Engineer: The target is a WYL domain-containing protein from Myxococcota: MHADHQVFLDAIAAKRKLSVRFFDRKKNKERVVTCAPLDFGPLRGELEPVDRYQLWDLEGKRKPLNIPLLPADVVTMTPLDDTFDPATIITWAFKPGAWRVPRDWAEFS

The starting nanobody, numbered sequentially along its chain, is: QVQLVESGGGSVQAGGSLRLSCAASGSIDSINGYGWFRQAPGKEREGVAALENFDEGTYYANSVKGRFTVSLDNAKNTVYLQMNSLKPEDTALYYCAASKGPFMWAFDQEFYDYWGQGTQVTVSA

The predicted pose of the binder on its target:
Amino acid sequence: MHADHQVFLDAIAAKRKLSVRFFDRKKNKERVVTCAPLDFGPLRGELEPVDRYQLWDLEGKRKPLNIPLLPADVVTMTPLDDTFDPATIITWAFKPGAWRVPRDWAEFS
Amino acid sequence: QVQLVESGGGSVQAGGSLRLSCAASGSIDSINGYGWFRQAPGKEREGVAALENFDEGTYYANSVKGRFTVSLDNAKNTVYLQMNSLKPEDTALYYCAASKGPFMWAFDQEFYDYWGQGTQVTVSA
């Protein structure tokens, strides 16, 4: 897990936006995004499980908005003063109990 | 809304190959990943292969790893499943699925928002 792992967890709990600097392997460069932290862990049923930070790009100009990052590709995760509203992000058919990281996001916990 | 249309199914003898296609249309900008699922008669639907859109990472069920390859043609908005070295136990109705959510449940069908009608693959001994 990344050195800023606790920052990520605290941001989930507080619904706090993050500024995340990371290495984009496909573009072969560092990028910085303003995001909502969604979850941490491997894919369910993955044969060779690898932990990922699931981030949601709040800038909305680049697709796809979901950014799954390996811990090794994260440079920094920095909390911002702003918060996000989970109801504006979760547009998919949400299932209770889906998250690996516990949170109190009301109907989206 | 997103529509998914599978094609390319058919009958083949064991050891043969088929390529399935899944054409995606509609509000596809909202899609974070695609999955291929299959359901054999009398069995529960199971995940086969998946592709996440950010890095085009691919994931495979153990029973098909090394034989099946999932890929995406962004220009055509079409997901493919190349199936090689087919076995009778690969006989099933194959479904394409797409997810708007974070792509961390590749093989859990309840986290896919859109589904195709399926295309039949039959592999004879």
């Amino acid at each position: 897990m990344h050195a800023d792992h606790q920052v990520f967890l605290d941001a989930i709990a507080a619904k706090r936006k993050l500024s995340v600097r990371f290495f984009d392997r496909k573009k072969n460069k560092e990028r910085v995004v303003t995001c909502a932290p969604l979850d941490f862990g491997p894919l369910r049923g993955e044969l060779e499980p690898v932990d990922r930070y699931q981030l949601w790009d709040l800038e909305g100009k680049r697709k796809p908005l979901n950014i799954p990052l390996l811990p090794a590709d994260v440079v920094t995760m920095t909390p911002l003063d702003d918060t996000f509203d989970p109801a504006t992000i979760i547009t998919w058919a949400f299932k209770p109990g889906a998250w690996r990281v516990p949170r109190d996001w009301a109907e989206f916990s | 809304q997103v529509q998914l249309v599978e094609s390319g199914g058919g009958s083949v003898q064991a050891g043969g190959s088929l390529r399935l296609s899944c054409a995606a249309s509609g509000s596809i900008d909202s899609i974070n990943g695609y999955g291929w699922f299959r359901q054999a008669p009398g069995k529960e639907r199971e995940g086969v292969a998946a592709l996440e859109n950010f890095d085009e990472g691919t994931y495979y069920a153990n029973s098909v790893k090394g034989r099946f390859t999932v890929s995406l043609d962004n220009a055509k908005n079409t997901v493919y499943l190349q199936m090689n070295s087919l076995k009778p136990e690969d006989t099933a109705l194959y479904y394409c699925a797409a997810s708007k959510g974070p792509f961390m449940w590749a093989f859990d069908q309840e986290f896919y928002d859109y589904w195709g009608q399926g295309t039949q693959v039959t592999v004879s001994a």

Analyst: Every structure and binding effect here is a computed prediction rather than a measurement.

Engineer: In the binder's CDR3, Lys100 hydrogen-bonds to the target's Thr91 backbone and touches Trp92, while Met104 lies against target Asp39 and Gln54. Does Lys100→Thr/Met104→Arg help or hurt?

Analyst: It hurts predicted binding. Arg104 gains a salt bridge to target Asp39, but Thr100 loses the hydrogen bond and only grazes Trp92, which may outweigh that gain.

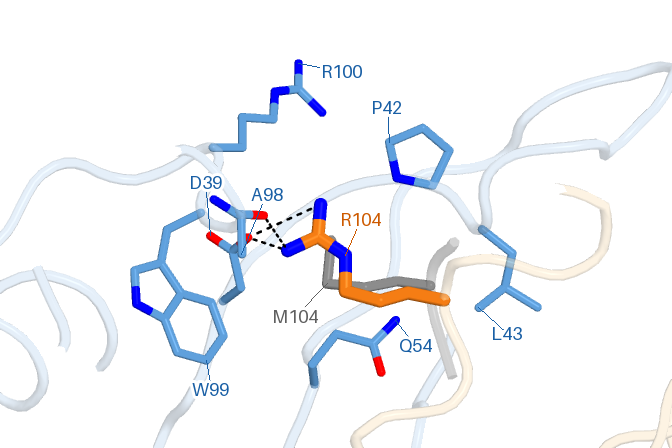
Met104→Arg near target Asp39, Leu43 and Gln54, with the old side chain gray, the new one orange and target residues blue. In every panel, a dashed line is a polar contact in that particular model; some don't hold up in repeat predictions, and the text doesn't count them.

Engineer: Binder Met104 also pairs backbones with target Arg44, and Asp113 hydrogen-bonds to target Ala93's backbone. Does Met104→Thr/Asp113→Lys damage the interface?

Analyst: Yes, binding is predicted to suffer badly. No reliable complex emerges, so I can't separate the shortened side chain from the reversed charge.

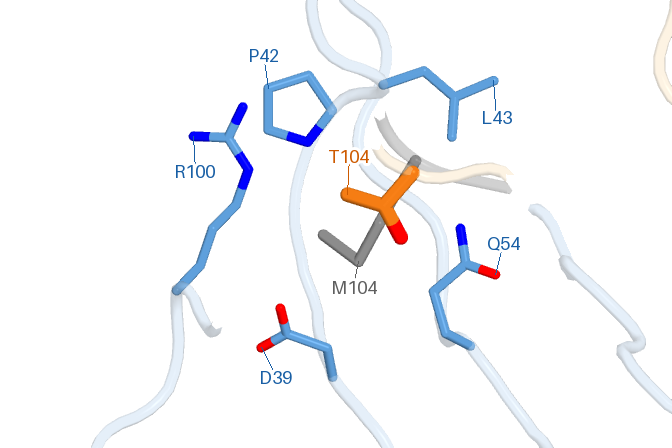
Met104→Thr near target Asp39, Leu43 and Gln54.

Engineer: Could Asn32→Gly/Asp55→Arg/Phe103→Glu boost affinity? Binder Asn32 in CDR1 and the backbone of Phe103 hydrogen-bond to target Asn66, and Asp55 in CDR2 brushes target Lys26.

Analyst: No, it is predicted to reduce binding sharply. The docking becomes uncertain, perhaps because both partners of Asn66 change and another positive charge arrives near Lys26.

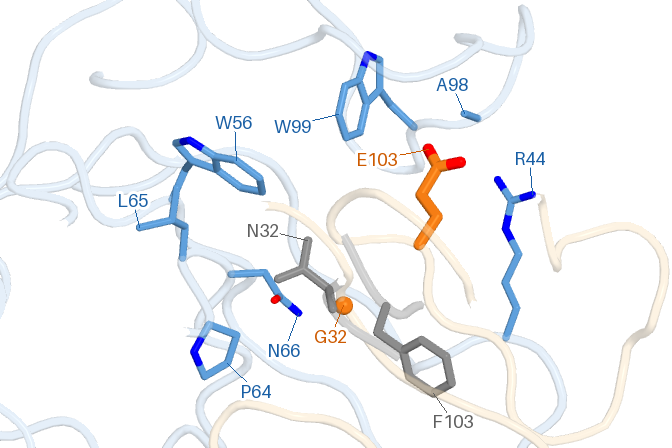
Phe103→Glu and Asn32→Gly around target Arg44, Pro64 and Asn66.

Engineer: In CDR3, Pro102 rests on target Leu38 and Trp92, and Phe111 on Lys95 and Ala98. Is Pro102→Asn/Phe111→Pro a help or a hindrance?

Analyst: A major hindrance to predicted binding. Asn102 trades target Leu38 for Gln54, and Pro111 makes no lasting contact. Moving a proline may also reshape the loop.

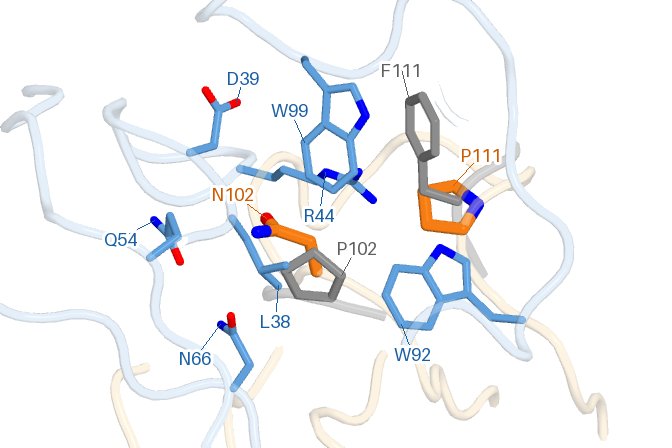
Pro102→Asn and Phe111→Pro with target Leu38, Gln54 and Trp92.

Engineer: Would Tyr59→Val/Gly101→Phe/Glu110→Leu harm binding? Tyr59 in CDR2 covers target Leu43 and Glu46 and hydrogen-bonds to Arg52. In CDR3, Gly101 skims target Trp56 and Trp92, and Glu110 meets Lys95.

Analyst: Yes, severe harm is predicted, with no dependable binding arrangement. Valine cannot supply tyrosine's hydroxyl, though any of these edits could be responsible.

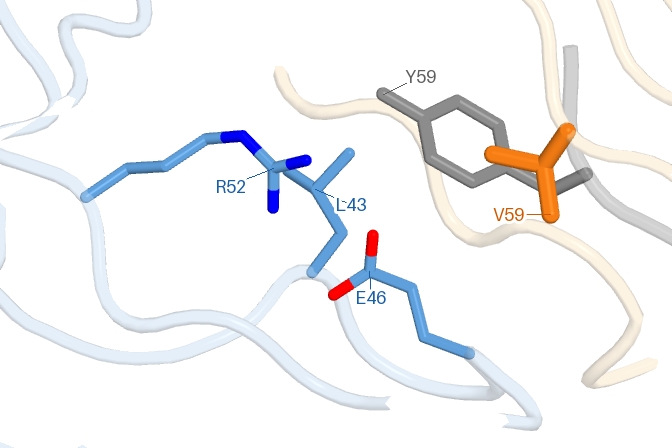
Tyr59→Val beside target Leu43, Glu46 and Arg52.

Engineer: Asp29 in CDR1 touches target Lys63, and Asp113 has its bond to target Ala93. Could Asp29→Asn/Asp113→Tyr strengthen binding?

Analyst: No, computed binding drops steeply, and the mutant has no convincing placement. Removing two negative charges may matter against a surface with several lysines and arginines.

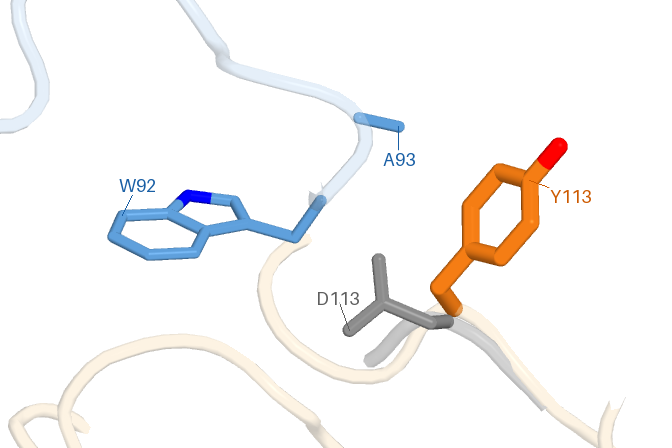
Asp113→Tyr beside target Trp92 and Ala93.

Engineer: In CDR2, Asn53 touches target Pro64, and Phe54 nestles against Phe22, Ile67 and Pro68. Which way does Asn53→Leu/Phe54→Lys move binding?

Analyst: Far downward, in the prediction. The complex is too uncertain to read, but a charged lysine seems a poor substitute for a ring on that hydrophobic patch.

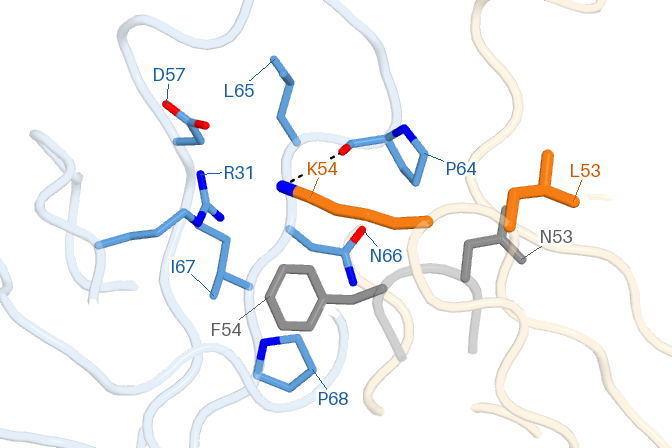
Phe54→Lys and Asn53→Leu near target Arg31, Pro64, Ile67 and Pro68.

Engineer: Does Phe103→Tyr/Phe111→Tyr weaken the interface? These CDR3 residues make the backbone bond to target Asn66 and the contacts with Lys95 and Ala98.

Analyst: Yes, binding is expected to suffer. Tyr103 loses that bond, and Tyr111 shifts from target Ala98 to Arg44. The added hydroxyls may nudge the loop out of place.

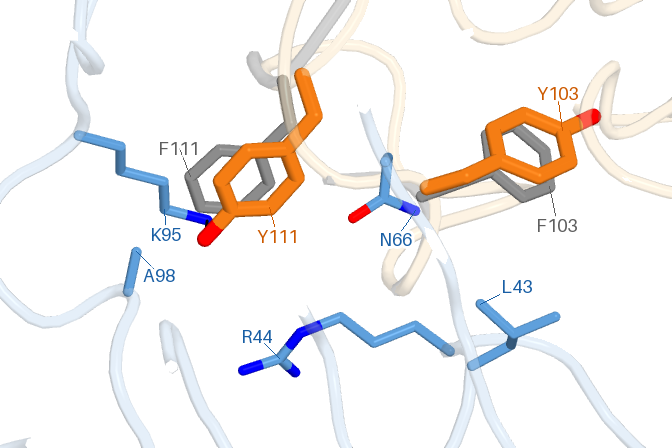
Phe103→Tyr and Phe111→Tyr with target Arg44, Asn66, Lys95 and Ala98.

Engineer: Binder Gly101 lies just off target Trp56 and Trp92, and Glu110 against Lys95. Could Gly101→Ile/Glu110→Gly raise affinity?

Analyst: No, a large loss is expected, without a trustworthy complex. The loop may need glycine's flexibility, but both mutants replacing it also remove the acid beside target Lys95.

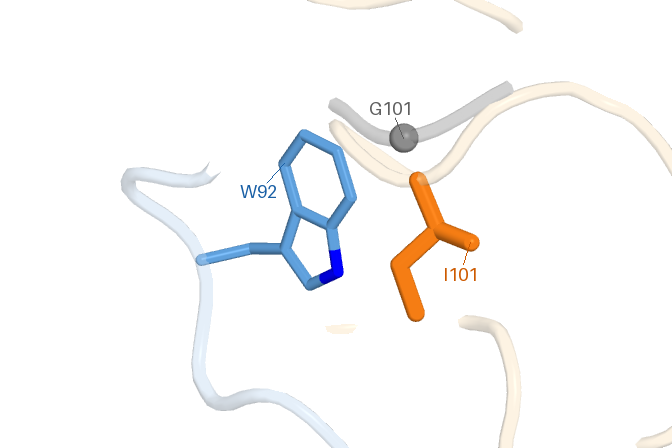
Gly101→Ile beside target Trp92.

Engineer: Does Phe54→Tyr/Lys100→Phe help or hurt? Binder Phe54 occupies the target's Phe22, Ile67 and Pro68 patch, while Lys100 holds Thr91 and Trp92.

Analyst: It hurts predicted binding considerably. Tyr54 adds hydrogen bonds to target Asp24 and Arg31, but Phe100 gives up the Thr91 bond and hardly reaches Trp92. I suspect that loss dominates.

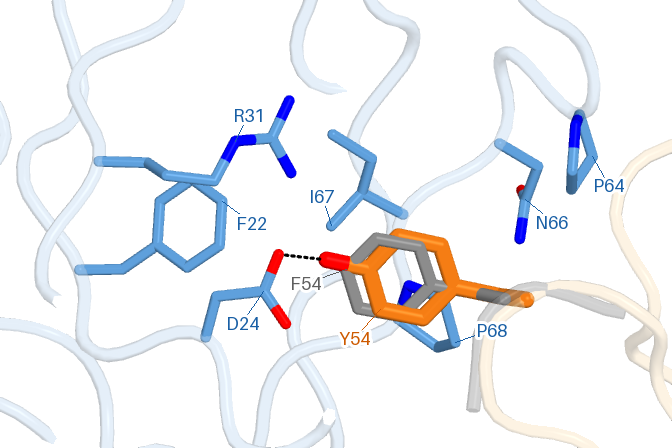
Phe54→Tyr among target Phe22, Asp24, Arg31 and Pro68.

Engineer: Binder Phe54 sits on that same patch, Asp55 grazes target Lys26, and Phe111 contacts Lys95 and Ala98. Would Phe54→Leu/Asp55→Trp/Phe111→Ala damage the interface?

Analyst: Yes, modelled binding suffers greatly. No credible docking appears, possibly because aromatic contacts disappear from two loops at once.

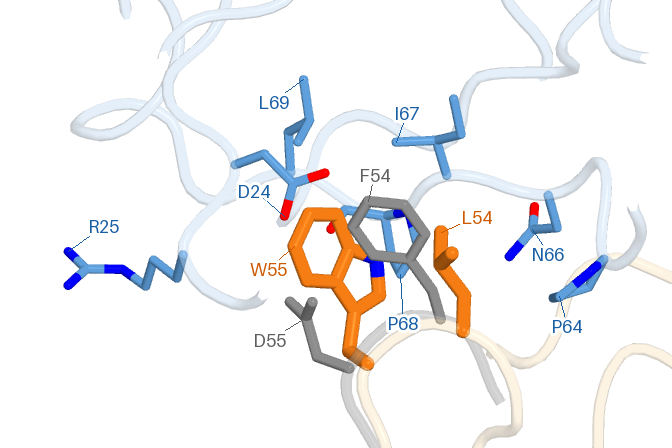
Phe54→Leu and Asp55→Trp near target Arg25, Ile67, Pro68 and Leu69.

Engineer: Could Asn32→Ser/Trp105→Asp boost affinity? Binder Asn32 hydrogen-bonds to target Asn66's backbone, and Trp105 in CDR3 leans on Arg44 and Ala98.

Analyst: Yes, it is predicted to boost binding, and this mutant becomes the baseline. Ser32 makes only faint contact, while binder Glu52 picks up a hydrogen bond to target Asn66. Asp105 stays against Arg44, whose positive charge may suit it, though the contacts don't fully explain the gain.

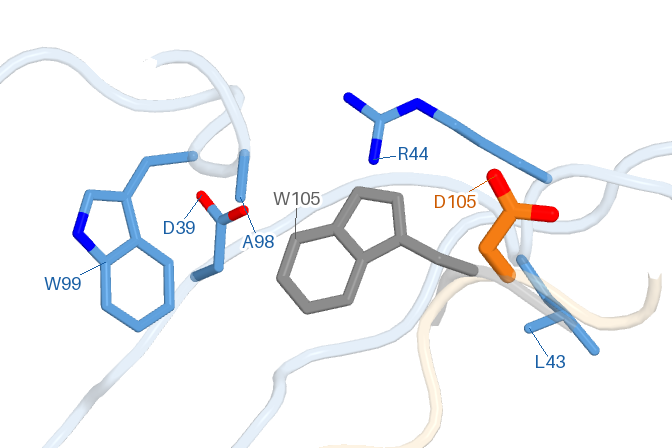
Trp105→Asp beside target Arg44, Ala98 and Trp99.

Engineer: Binder Phe54 now rests on target Ile67, Pro68 and Leu69, and Asp113 only skims Trp92 and Ala93. Is Phe54→Arg/Asp113→Ser better or worse?

Analyst: Much worse for predicted binding. Arg54 forms a salt bridge with target Asp57 but approaches Arg31 and Arg62, which probably repel it. Ser113 scarcely touches Ala93, and binder Lys100 loses its contacts with target Thr91 and Trp92.

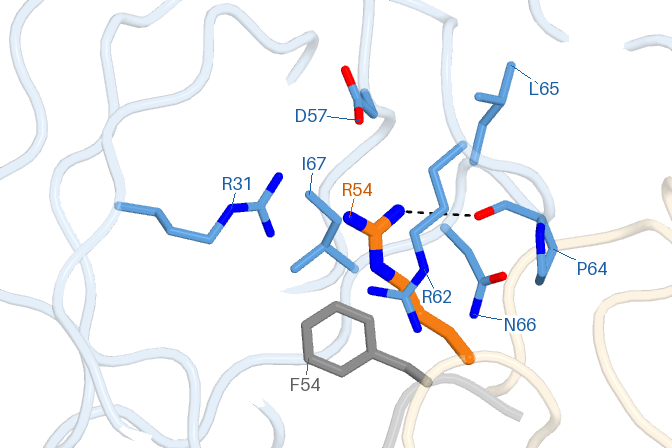
Phe54→Arg among target Arg31, Asp57 and Arg62.

Engineer: Does Glu52→Gln/Phe54→Met compromise binding? In CDR2, Glu52 has its bond to target Asn66, and Phe54 spans Ile67 to Leu69.

Analyst: Yes, computed binding falls a long way. The Asn66 bond goes, and both new residues settle only on target Pro68. Flexible methionine may cover this strand less well than a ring.

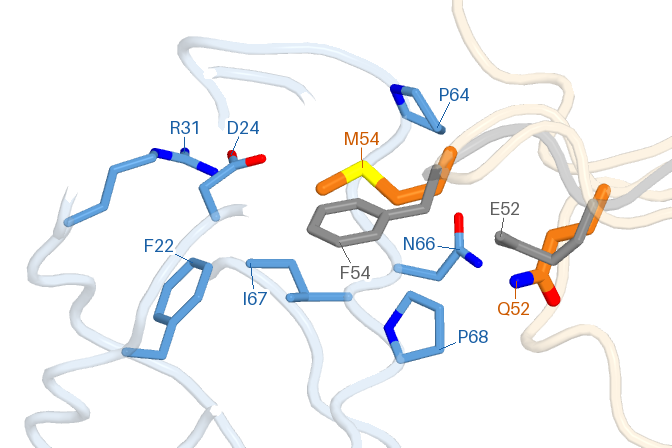
Phe54→Met and Glu52→Gln near target Asn66, Ile67 and Pro68.

Engineer: Binder Lys100 holds target Thr91 and Trp92, Phe103 touches Leu43, and Met104 contacts Asp39, Gln54 and Trp99 while pairing backbones with Arg44. Could Lys100→Ile/Phe103→Val/Met104→Asp tighten binding?

Analyst: No, it is expected to reduce binding. Ile100 keeps only Trp92, and the loop slips: Val103 takes over the Arg44 pairing, while Asp104 pairs with target Gly45. An acid may be unwelcome near target Asp39.

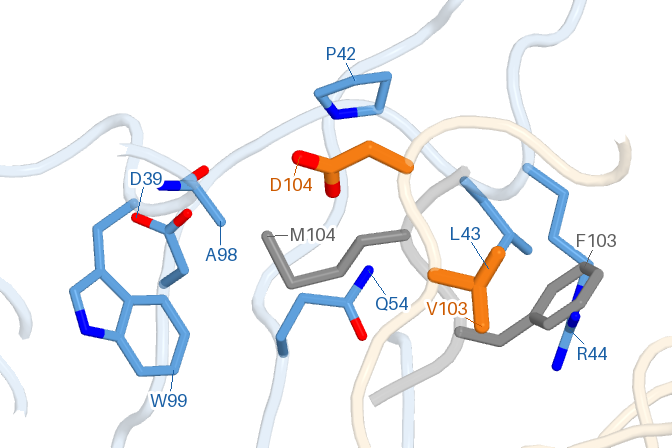
Met104→Asp and Phe103→Val around target Asp39, Pro42 and Arg44.

Engineer: Binder Phe54 lies along target Ile67 to Leu69, Asp55 has no persistent contact, and Met104 sits by Asp39, Gln54 and Trp99. Does Phe54→Tyr/Asp55→Phe/Met104→Leu help or hurt?

Analyst: It helps predicted binding and becomes the baseline. Tyr54 hydrogen-bonds to target Asp24 and Arg31, and Phe55 contacts Arg25, Lys26, Ile67 and Pro68. Leu104 keeps the Arg44 pairing and fits against Gln54, Ala98 and Trp99. Tyr54 made those bonds in an earlier, weaker mutant too, so its companions likely matter.

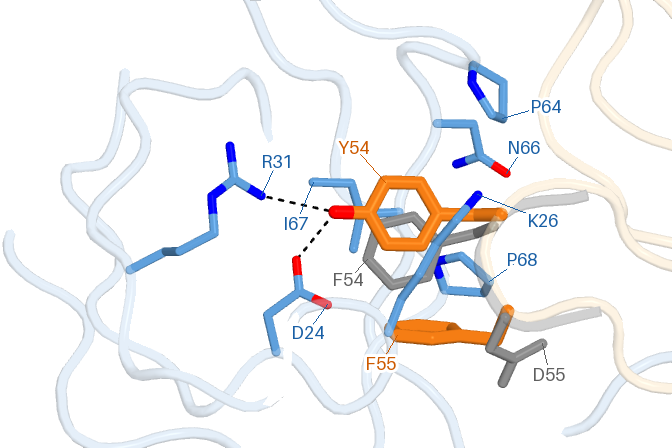
Phe54→Tyr and Asp55→Phe among target Asp24, Lys26, Arg31, Ile67 and Pro68.

Engineer: Would Leu104→Tyr/Asp105→Glu damage the interface? Binder Leu104 touches target Gln54, Ala98 and Trp99, with Asp105 against Arg44.

Analyst: Yes, binding is predicted to suffer heavily. Tyr104 hydrogen-bonds to target Asp39, and Glu105 forms salt bridges with target Arg44 and Arg100. Yet the Trp99 contact goes, as does binder Tyr59's bond to target Arg52, so the larger residues may displace the binder.

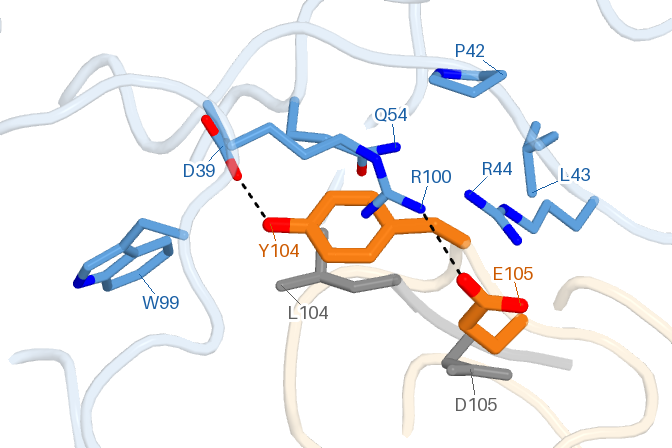
Leu104→Tyr and Asp105→Glu with target Asp39, Arg44, Trp99 and Arg100.

Engineer: Glu56 in CDR2 has no stable partner, while Ala106 in CDR3 touches target Leu43 and pairs backbones with Arg44. Could Glu56→Asp/Ala106→Leu boost affinity?

Analyst: Yes, it boosts modelled binding, giving a new baseline. Asp56 forms a salt bridge with target Lys26, and Leu106 keeps the backbone pairing while extending across Leu43, Gly45 and Glu46. Either gain could account for it.

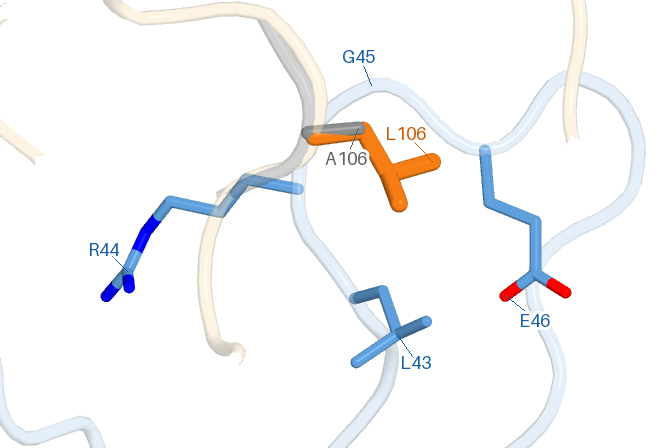
Ala106→Leu against target Leu43, Arg44, Gly45 and Glu46.

Engineer: Binder Pro102 contacts target Leu38, Trp92 and Trp99, Leu104 meets Gln54 and Trp99, and Asp105 touches Arg44. Does Pro102→Glu/Leu104→Ala/Asp105→Gly help or hurt?

Analyst: It hurts predicted binding substantially. Glu102 forms salt bridges with target Arg44 and Arg100 but sits near the like-charged Asp39, while Ala104 and Gly105 make only glancing contact. The lost hydrophobic packing and Leu104's lost backbone bond to Arg44 probably outweigh the new ion pairs.

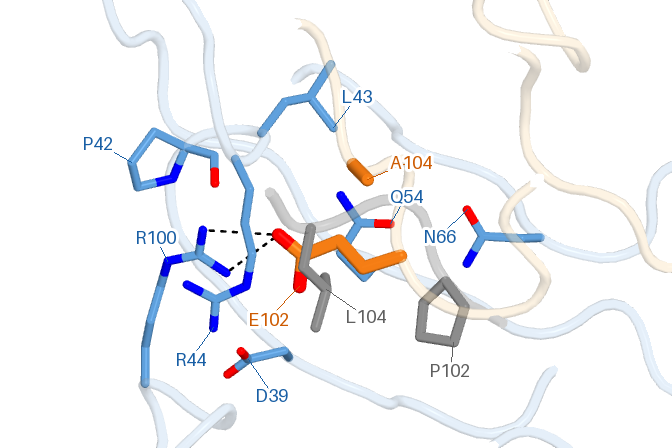
Pro102→Glu and Leu104→Ala near target Asp39, Arg44, Gln54 and Arg100.

Engineer: Which design is best overall?

Analyst: The baseline carrying Asn32→Ser/Phe54→Tyr/Asp55→Phe/Glu56→Asp/Met104→Leu/Trp105→Asp/Ala106→Leu. It has a confidently modelled interface and far better predicted binding than the start: QVQLVESGGGSVQAGGSLRLSCAASGSIDSISGYGWFRQAPGKEREGVAALENYFDGTYYANSVKGRFTVSLDNAKNTVYLQMNSLKPEDTALYYCAASKGPFLDLFDQEFYDYWGQGTQVTVSA

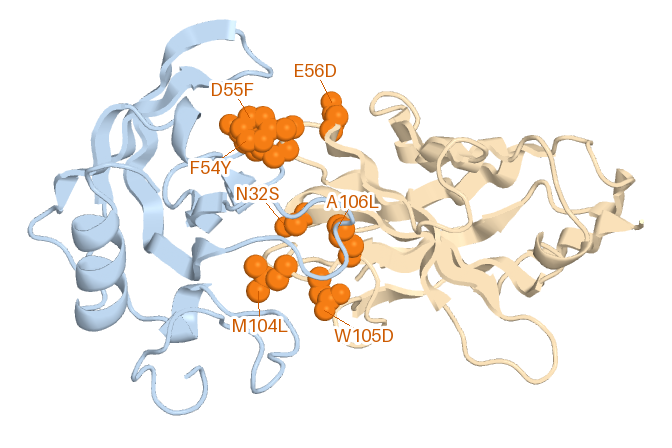
The whole final complex, with the target pale blue, the binder pale orange and side chains that differ from the start as orange spheres.

Engineer: What does this target want from a binder?

Analyst: Every mutant combines edits, so individual preferences are inferences. In CDR2, the predictions favor aromatic Tyr54 and Phe55 over target Ile67 and Pro68, with the tyrosine bonding to Asp24 and Arg31. They also favor acidic Asp56 by target Lys26, and keeping Tyr59 against target Leu43 and Arg52.

In CDR3, they favor Lys100 reaching target Thr91, Pro102 against Leu38 and Trp92, and leucines at 104 and 106 pairing backbones with target Arg44, with a short acid between them. Binder Gly101, Phe103, Glu110 and Phe111 seem best kept.

The predictions argue against positive charge at binder position 54, charged or very small residues at 104, and trading hydrophobic packing or backbone hydrogen bonds for extra salt bridges.